Designing a minibinder against HndA

The starting design was a 71-residue helical minibinder directed at HndA, a subunit of an NADP-reducing hydrogenase from the Terrabacteria group.

Target sequence: MSEINLNIDELDKDLLAELDIYIASLQDPRGTLINVLHRAQILFGYIPHNLQLYISRKLDLNAARVNGVVSFYSYFSEEKTGKNVVSVCMGTACYVKGSEKVLHKCLDILKVGKNEITEDGLFTVRDVRCIGACGLAPVLTVGEKVYGHVDADMVEGILNRYRGEEDGN

Starting binder sequence: GELSPAEAERARRMVEMLREQYPNDPRVQELLDRIEAAGYRSSRLVYQLFRYFEEKYGLPYAIFSDYLNRQ

Computed backbone of the complex, before any changes:
């Protein structure tokens, strides 16, 4: 019944243009597929099959090879997530300093469980084990932005930075 | 310390993937060779590779550490 969506025309044209600019900036795009996929996930929030097809054509790679890399790394998602992926570090250093309270605060404010999409489509919250910034514990990220020394009282302010609908300008 | 047998097998698979993805980066290939020579069990070498990707390519450490530490 359901079919894999391969219709590239459904992809957001402005986001594709940003991806194209990024790809053009690389010296060896074919040899840095992981970088292209990382940028694509930042822009689109996930890497659906039609986006994988677009990337494979842009880099002149086999679509199965692109899918193989996306599927290999659990960091990449083929399924839709919220526009802003909030990752709370639950590694040992962060856990000892109270990251569990930070995670629960995120879920409470956004009214979702882990890996669920908020009703407005803006957020998905997940926990991760180690992001390589243990000296900043507790750590959370929103997309690529890293927030260190986070406590539960800071969470609403951080999330609100990503809620605004920018009205025309 | 040392990676568990399950982590080492995931590291081995990651090494195979990364050899194809970064064939023209001799530092990557050197680090992969050292990881292989250590039987894929050296956590120090594996995490050194992850830091190199973060520093050189701007790739989040989590791309690789999430895979290695699958729950």
């Amino acid at each position: 019944m359901s079919e894999i969506n391969l219709n590239i025309d459904e992809l957001d044209k402005d986001l594709l243009a940003e991806l194209d600019i990024y790809i053009a900036s690389l010296q060896d795009p074919r040899g840095t597929l992981i970088n292209v996929l990382h940028r694509a996930q930042i822009l689109f929030g996930y890497i659906p099959h039609n986006l994988q097809l677009y990337i494979s054509r842009k880099l002149d790679l086999n679509a199965a090879r692109v899918n193989g890399v996306v599927s290999f790394y659990s960091y990449f998602s083929e399924e839709k997530t919220g526009k802003n992926v909030v990752s709370v570090c639950m590694g040992t250093a962060c856990y000892v300093k109270g990251s569990e309270k930070v995670l629960h605060k995120c879920l409470d404010i956004l009214k979702v469980g882990k890996n669920e999409i908020t009703e407005d489509g803006l957020f998905t919250v997940r926990d991760v084990r180690c992001i390589g910034a243990c000296g900043l514990a507790p750590v959370l990220t929103v997309g690529e932005k890293v927030y260190g020394h986070v406590d539960a009282d800071m969470v609403e302010g951080i999330l609100n930075r990503y809620r605004g609908e920018e009205d025309g300008n | 310390g040392e990676l568990s047998p399950a982590e080492a097998e995931r590291a081995r698979r990651m090494v195979e993937m990364l050899r194809e993805q970064y064939p023209n980066d001799p530092r990557v290939q050197e680090l992969l060779d050292r990881i292989e020579a250590a039987g894929y069990r050296s956590s120090r070498l594996v995490y050194q590779l992850f830091r190199y990707f973060e520093e050189k390519y701007g790739l989040p450490y989590a791309i690789f550490s999430d895979y290695l530490n699958r729950q």

All structures and binding outcomes here were computed, not measured.

In binder helix 1, Arg13, Met14 and Met17 gathered around target Phe72, while Gln21 lay against target Ile34. Binder Tyr57, in helix 3, made a backbone hydrogen bond to target Asn35. In the following loop, Leu59 touched target Ile34 and Asn35, and Pro60 target His38 and Tyr75. From helix 4, Ala62, Ile63, Phe64 and Tyr67 together covered target His38, Phe72, Tyr73 and Tyr75. Each variant was made from the best binder so far, called the template.

1. Arg13→Val changed a helix 1 residue that rested on target Phe72. The variant was predicted to bind on par with the template, which stayed in place. Valine still touched that ring, and binder Tyr22 gained contact with target Ile34, so the long, charged arginine seemed dispensable.

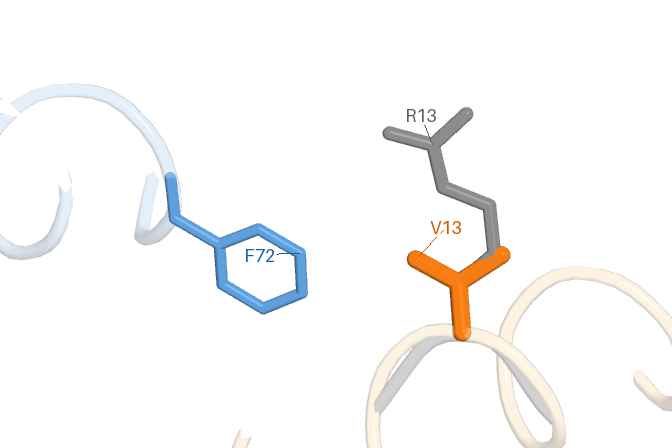
Arg13→Val beside target Phe72, with the old binder overlaid on the new pose, the old side chain gray, the new one orange and the target residue blue. Each close-up shows one of several predicted models, with close polar atoms joined by dashes; a bond that most other predictions lack is treated as absent in the text.

2. Tyr57→Thr and Tyr67→Leu replaced the residues that met target Asn35 and Phe72, respectively. The predicted advantage went to the template, and both changes were dropped. Thr57 kept the backbone hydrogen bond and Leu67 touched target Phe72 and Tyr73, but the binder shifted, reaching target Ile131, Ala133 and Glu144 while its Phe64 left target Tyr73. One or both tyrosines may have helped set the original pose.

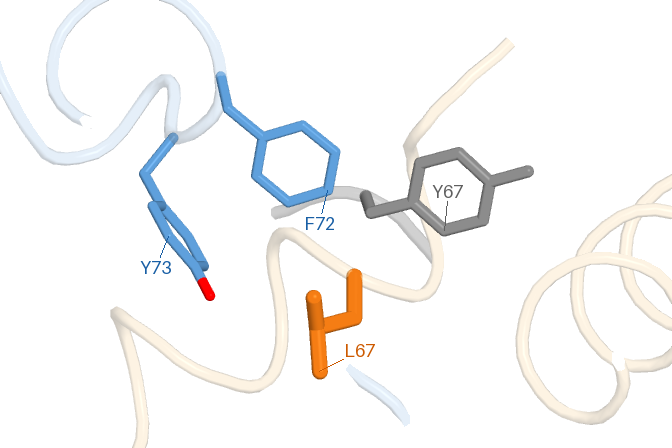
Tyr67→Leu with target Phe72 and Tyr73, the old binder overlaid on the new pose.

3. Arg13→Glu and Met17→His altered two helix 1 contacts with target Phe72. Predicted binding improved, and this variant became the template. Glu13 only grazed the ring and binder Met14 lost its packing there, but His17 lay against target Val69, Phe72 and Tyr73, hydrogen-bonding to the last. Binder Tyr22 also reached target Thr32 and Ile34, and binder Asn24 bonded to target Asp28. Histidine's ability to both pack and bond was a plausible cause, though neither change was tested alone.

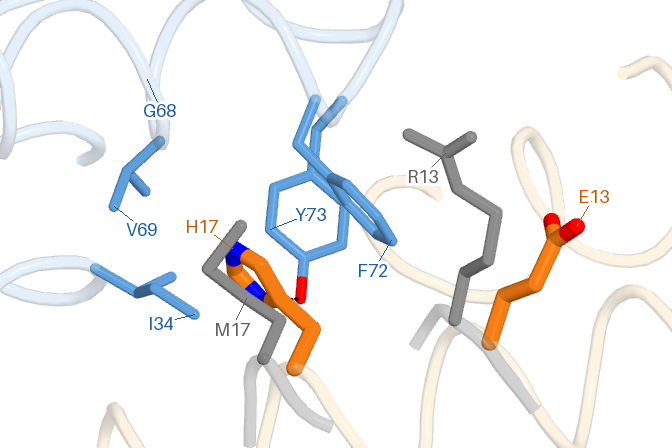
Met17→His and Arg13→Glu with target Ile34, Gly68, Val69, Phe72 and Tyr73.

4. Glu13→Lys reversed a charge at the edge of target Phe72, and Tyr22→Phe changed a loop residue that touched target Thr32 and Ile34 and hydrogen-bonded to target Asn35. According to the model, the pair likely diminished binding, so it was discarded. Lacking the hydroxyl, Phe22 kept only the Ile34 contact, and binder Asn24, Tyr57 and Leu59 also lost interactions. The missing hydroxyl may have loosened this region, but the charge reversal could have contributed.

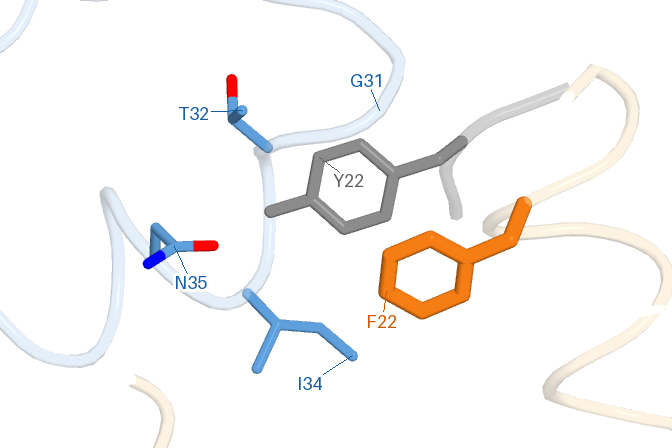
Tyr22→Phe with target Gly31, Thr32, Ile34 and Asn35.

5. Gln21→Met replaced a helix 1 amide lying against target Ile34. The modelled interaction benefited, and Met21 was carried forward. It reached target Leu33, Ile34 and Val69, an aliphatic patch that presumably suited a flexible, nonpolar side chain. This apparently outweighed the loss of the hydrogen bonds from binder Tyr22 and Asn24.

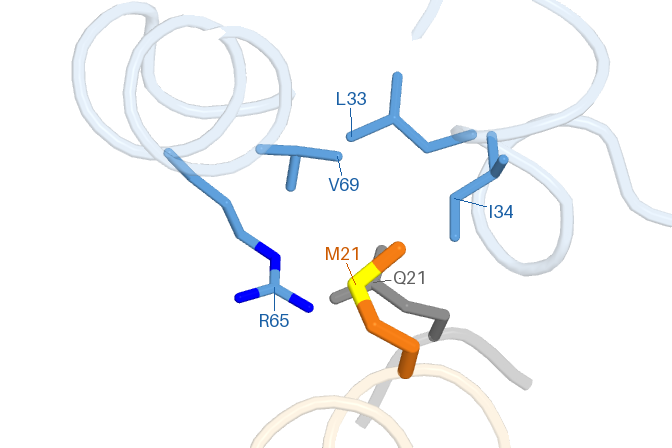
Gln21→Met with target Leu33, Ile34, Arg65 and Val69.

6. Met14→Trp enlarged a residue that skimmed target Phe72, while His17→Ile replaced the contact with target Val69, Phe72 and Tyr73. This form was predicted to perform far worse than the template and was set aside. No reliable pose emerged, so contacts could not explain the result. Crowding by tryptophan and loss of the histidine's hydrogen bond were both possible.

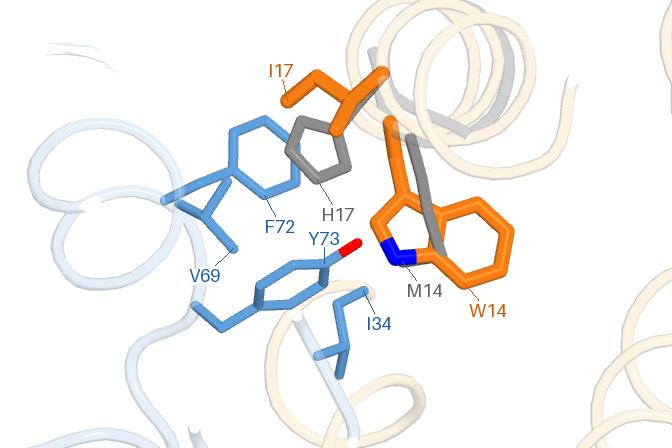
His17→Ile and Met14→Trp overlaid on the earlier pose, with target Ile34, Val69, Phe72 and Tyr73.

7. Gln48→Arg changed a helix 3 residue with no persistent target contact, and Tyr67→His changed a ring resting on target Phe72. Together they left predicted binding about level with the template, and neither was kept. Arg48 remained unengaged, His67 touched target Phe72, and binder Glu13 settled against it too. The smaller ring seemed an adequate substitute.

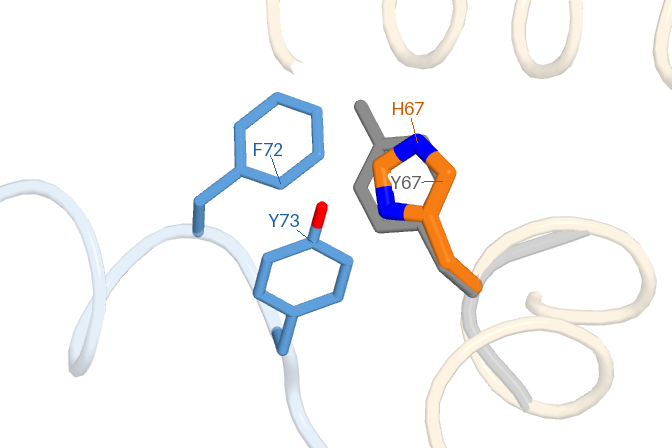
Tyr67→His with target Phe72 and Tyr73, the old binder overlaid on the new pose.

8. Ile63→Arg changed the helix 4 residue seated among target His38, Tyr73 and Tyr75. The computed comparison heavily favored the template, which was retained. The variant could not be placed with confidence. A long, charged side chain probably fitted poorly where a compact hydrophobic one had nestled between rings.

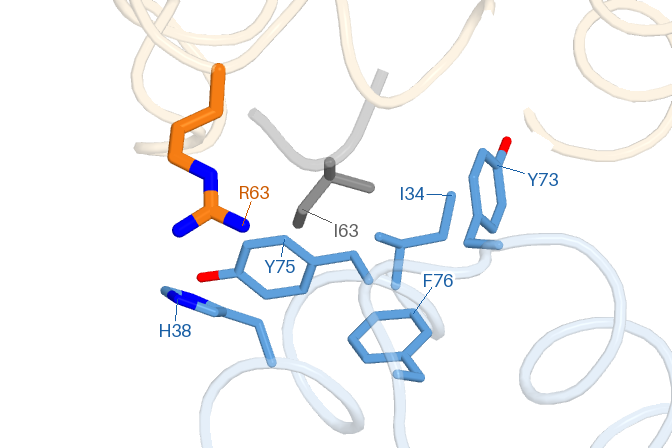
Ile63→Arg overlaid on the earlier pose, with target Ile34, His38, Tyr73, Tyr75 and Phe76.

9. Asp66→Ser changed a helix 4 residue that hardly reached target Ser74 and Tyr75, and Tyr67→His again changed the ring on target Phe72. Binding was computed to improve, making this the template. Ser66 packed against target Ser74 and Tyr75 and hydrogen-bonded to their backbone, while His67 bonded to the backbone of target Phe72 and touched Tyr73 beside it. Binder Glu13, Leu59 and Ile63 gained contact with target Phe72, His38 and Phe76, respectively. Since His67 had brought no evident gain in variant 7, the small serine may have allowed a closer approach that both residues exploited.

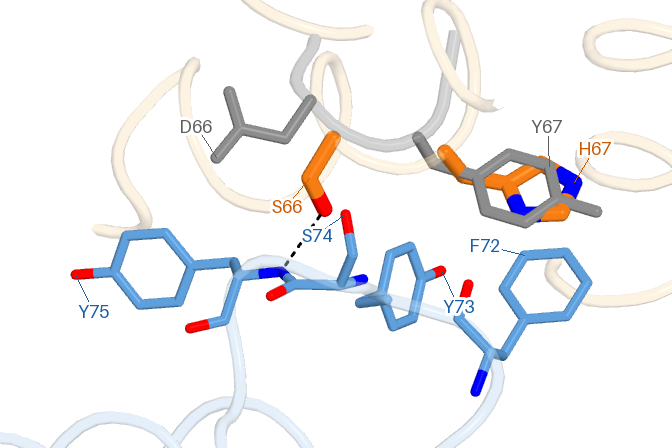
Asp66→Ser and Tyr67→His with target Phe72, Tyr73, Ser74 and Tyr75, the old binder overlaid on the new pose.

10. Leu59→Ile reshaped the loop contact with target Ile34, Asn35 and His38, and Ala62→Ile enlarged the helix 4 contact with target Tyr75. The model indicated that binding likely weakened, so the template stood. Ile62 still touched target Tyr75, but Ile59 missed target His38 and binder Tyr57 left target Thr32, although binder Tyr22 and Phe64 gained contacts. Branching close to the backbone may have fitted less well at either site.

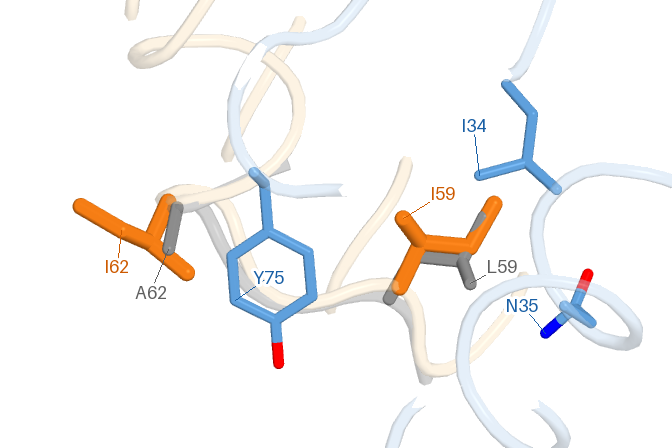
Leu59→Ile and Ala62→Ile with target Ile34, Asn35 and Tyr75, the old binder overlaid on the new pose.

11. His17→Gln replaced the ring that touched target Val69 and Phe72 and bonded to target Tyr73. The predicted interaction was essentially unaffected, and His17 stayed. Glutamine lost the Val69 contact but preserved the others, including the hydrogen bond, suggesting that a polar group of suitable reach mattered more than a ring.

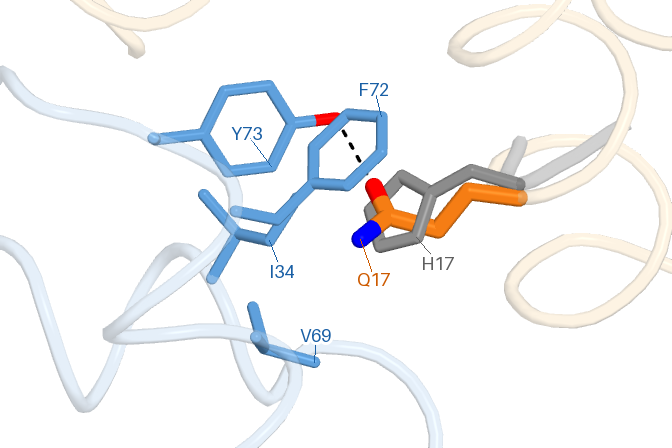
His17→Gln with target Ile34, Val69, Phe72 and Tyr73.

12. Ser66→Asp and His67→Phe changed the residues bonded to the target backbone at Phe72, Ser74 and Tyr75. This form performed worse than the template in the prediction and was dropped. Asp66 made only glancing contact, Phe67 lay on target Phe72 without bonding, and binder Glu13, Ile63 and Arg70 also lost interactions. Neither new side chain normally donates a hydrogen bond, a likely handicap near backbone carbonyls.

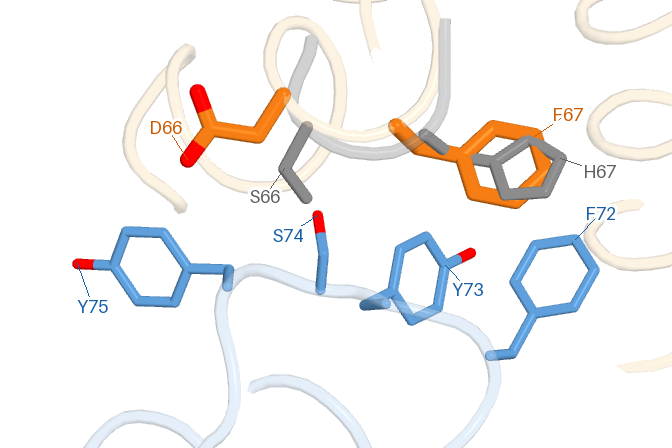
Ser66→Asp and His67→Phe with target Phe72, Tyr73, Ser74 and Tyr75, the old binder overlaid on the new pose.

13. Gly58→Arg added a side chain at a loop position that brushed target His38. The variant was expected to bind about as well as the template and was not adopted. Arginine made the same marginal contact, presumably leaving its charge in solvent.

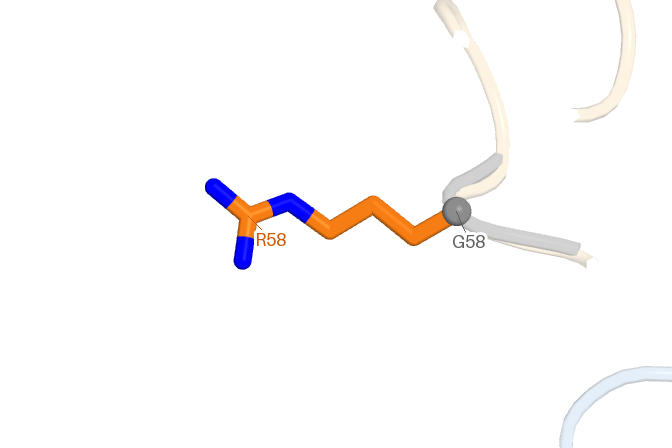
Gly58→Arg, the old binder overlaid on the new pose, with no target residue near enough to draw.

14. Tyr47→Val shrank a helix 3 residue that had no lasting contact with the target. The predicted comparison was a tie, and Tyr47 remained. Valine formed no stable contact either, consistent with a position outside the interface.

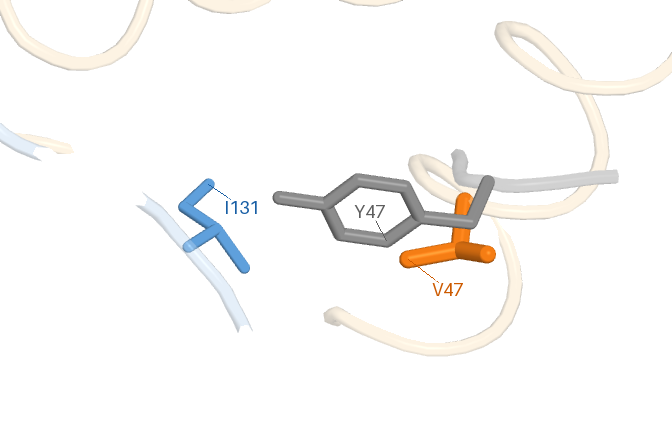
Tyr47→Val with target Ile131.

15. Met21→Glu changed the contact with target Leu33, Ile34 and Val69, and Ser66→Asn changed the partner of target Ser74 and Tyr75. Predicted binding weakened greatly, and neither was kept. Glu21 formed a salt bridge with target Arg65 and Asn66 bonded to target Glu144, replacing the former contacts, while binder His67 lost its bond to the target backbone. The new polar pairs apparently could not repay the lost packing and backbone bonds.

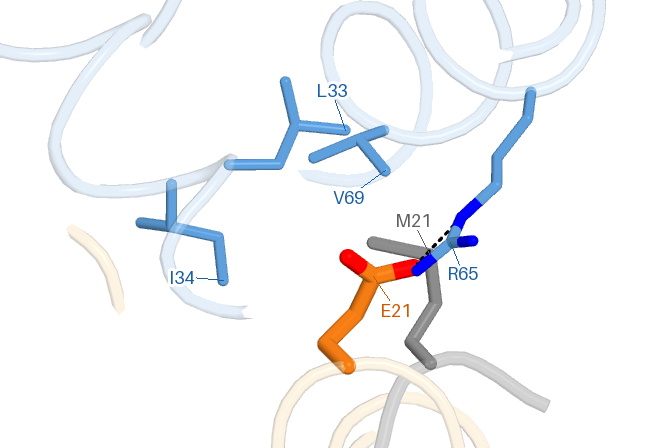
Met21→Glu with target Leu33, Ile34, Arg65 and Val69.

16. Tyr22→Lys changed a residue by then only skimming target Gly31 and Ile34, and Leu59→Val shortened the contact with target Ile34, Asn35 and His38. By the model's account, the pair likely diminished binding sharply, and the template was retained. Lys22 bonded to the backbone of target Gly31, but Val59 reached only target Ile34, and binder Met21 lost target Leu33 and Val69. Either change may have unsettled the neighboring hydrophobic packing.

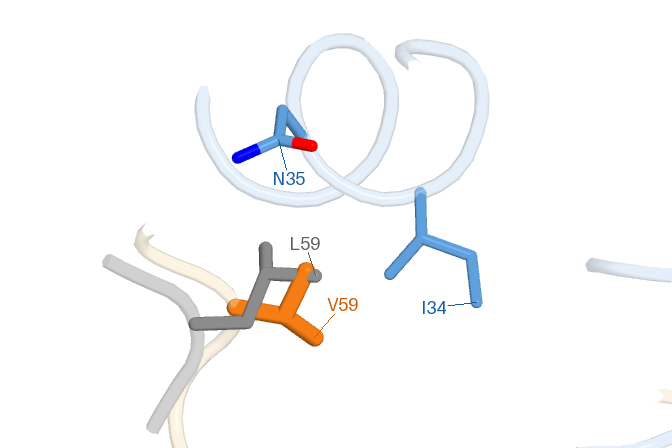
Leu59→Val with target Ile34 and Asn35, the old binder overlaid on the new pose.

The best design overall was variant 9, carrying Arg13→Glu, Met17→His, Gln21→Met, Asp66→Ser and Tyr67→His. It was predicted to bind far better than the starting design, with a confidently modelled interface.

Final binder sequence: GELSPAEAERAREMVEHLREMYPNDPRVQELLDRIEAAGYRSSRLVYQLFRYFEEKYGLPYAIFSSHLNRQ

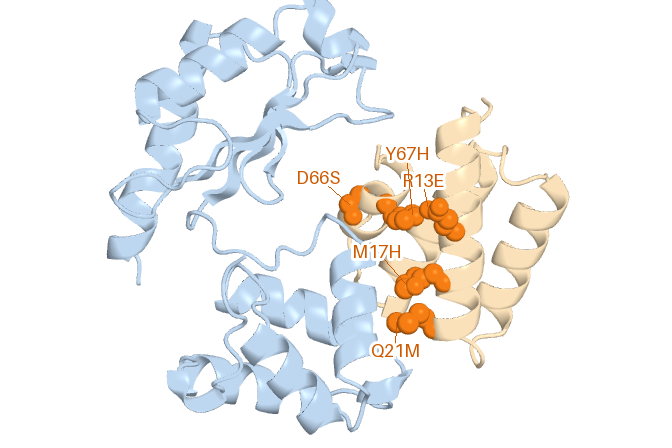
The final complex, with the target pale blue, the binder pale orange and side chains that differ from the start as orange spheres.

For this target, the predictions favored hydrophobic packing bordered by hydrogen bonds. The packing came from a flexible, nonpolar Met21 on target Leu33, Ile34 and Val69, from binder Leu59 across target Ile34, Asn35 and His38, and from binder Ile63 among the target's aromatic rings, supported by binder Pro60, Ala62 and Phe64. Binder position 17 suited histidine or glutamine, each able to bond to target Tyr73. At binder positions 66 and 67, a small hydroxyl paired with a hydrogen-bonding ring best matched the target backbone from Phe72 to Tyr75. Binder positions 13, 47, 48 and 58 each tolerated a substitution.

The predictions most clearly disfavored arginine at binder position 63. On the less certain evidence of paired changes, they also argued against a charge at 21, losing the tyrosine at 22 or 57, β-branched residues at 17, 59 or 62, tryptophan at 14, aspartate or asparagine at 66, and purely nonpolar side chains at 67.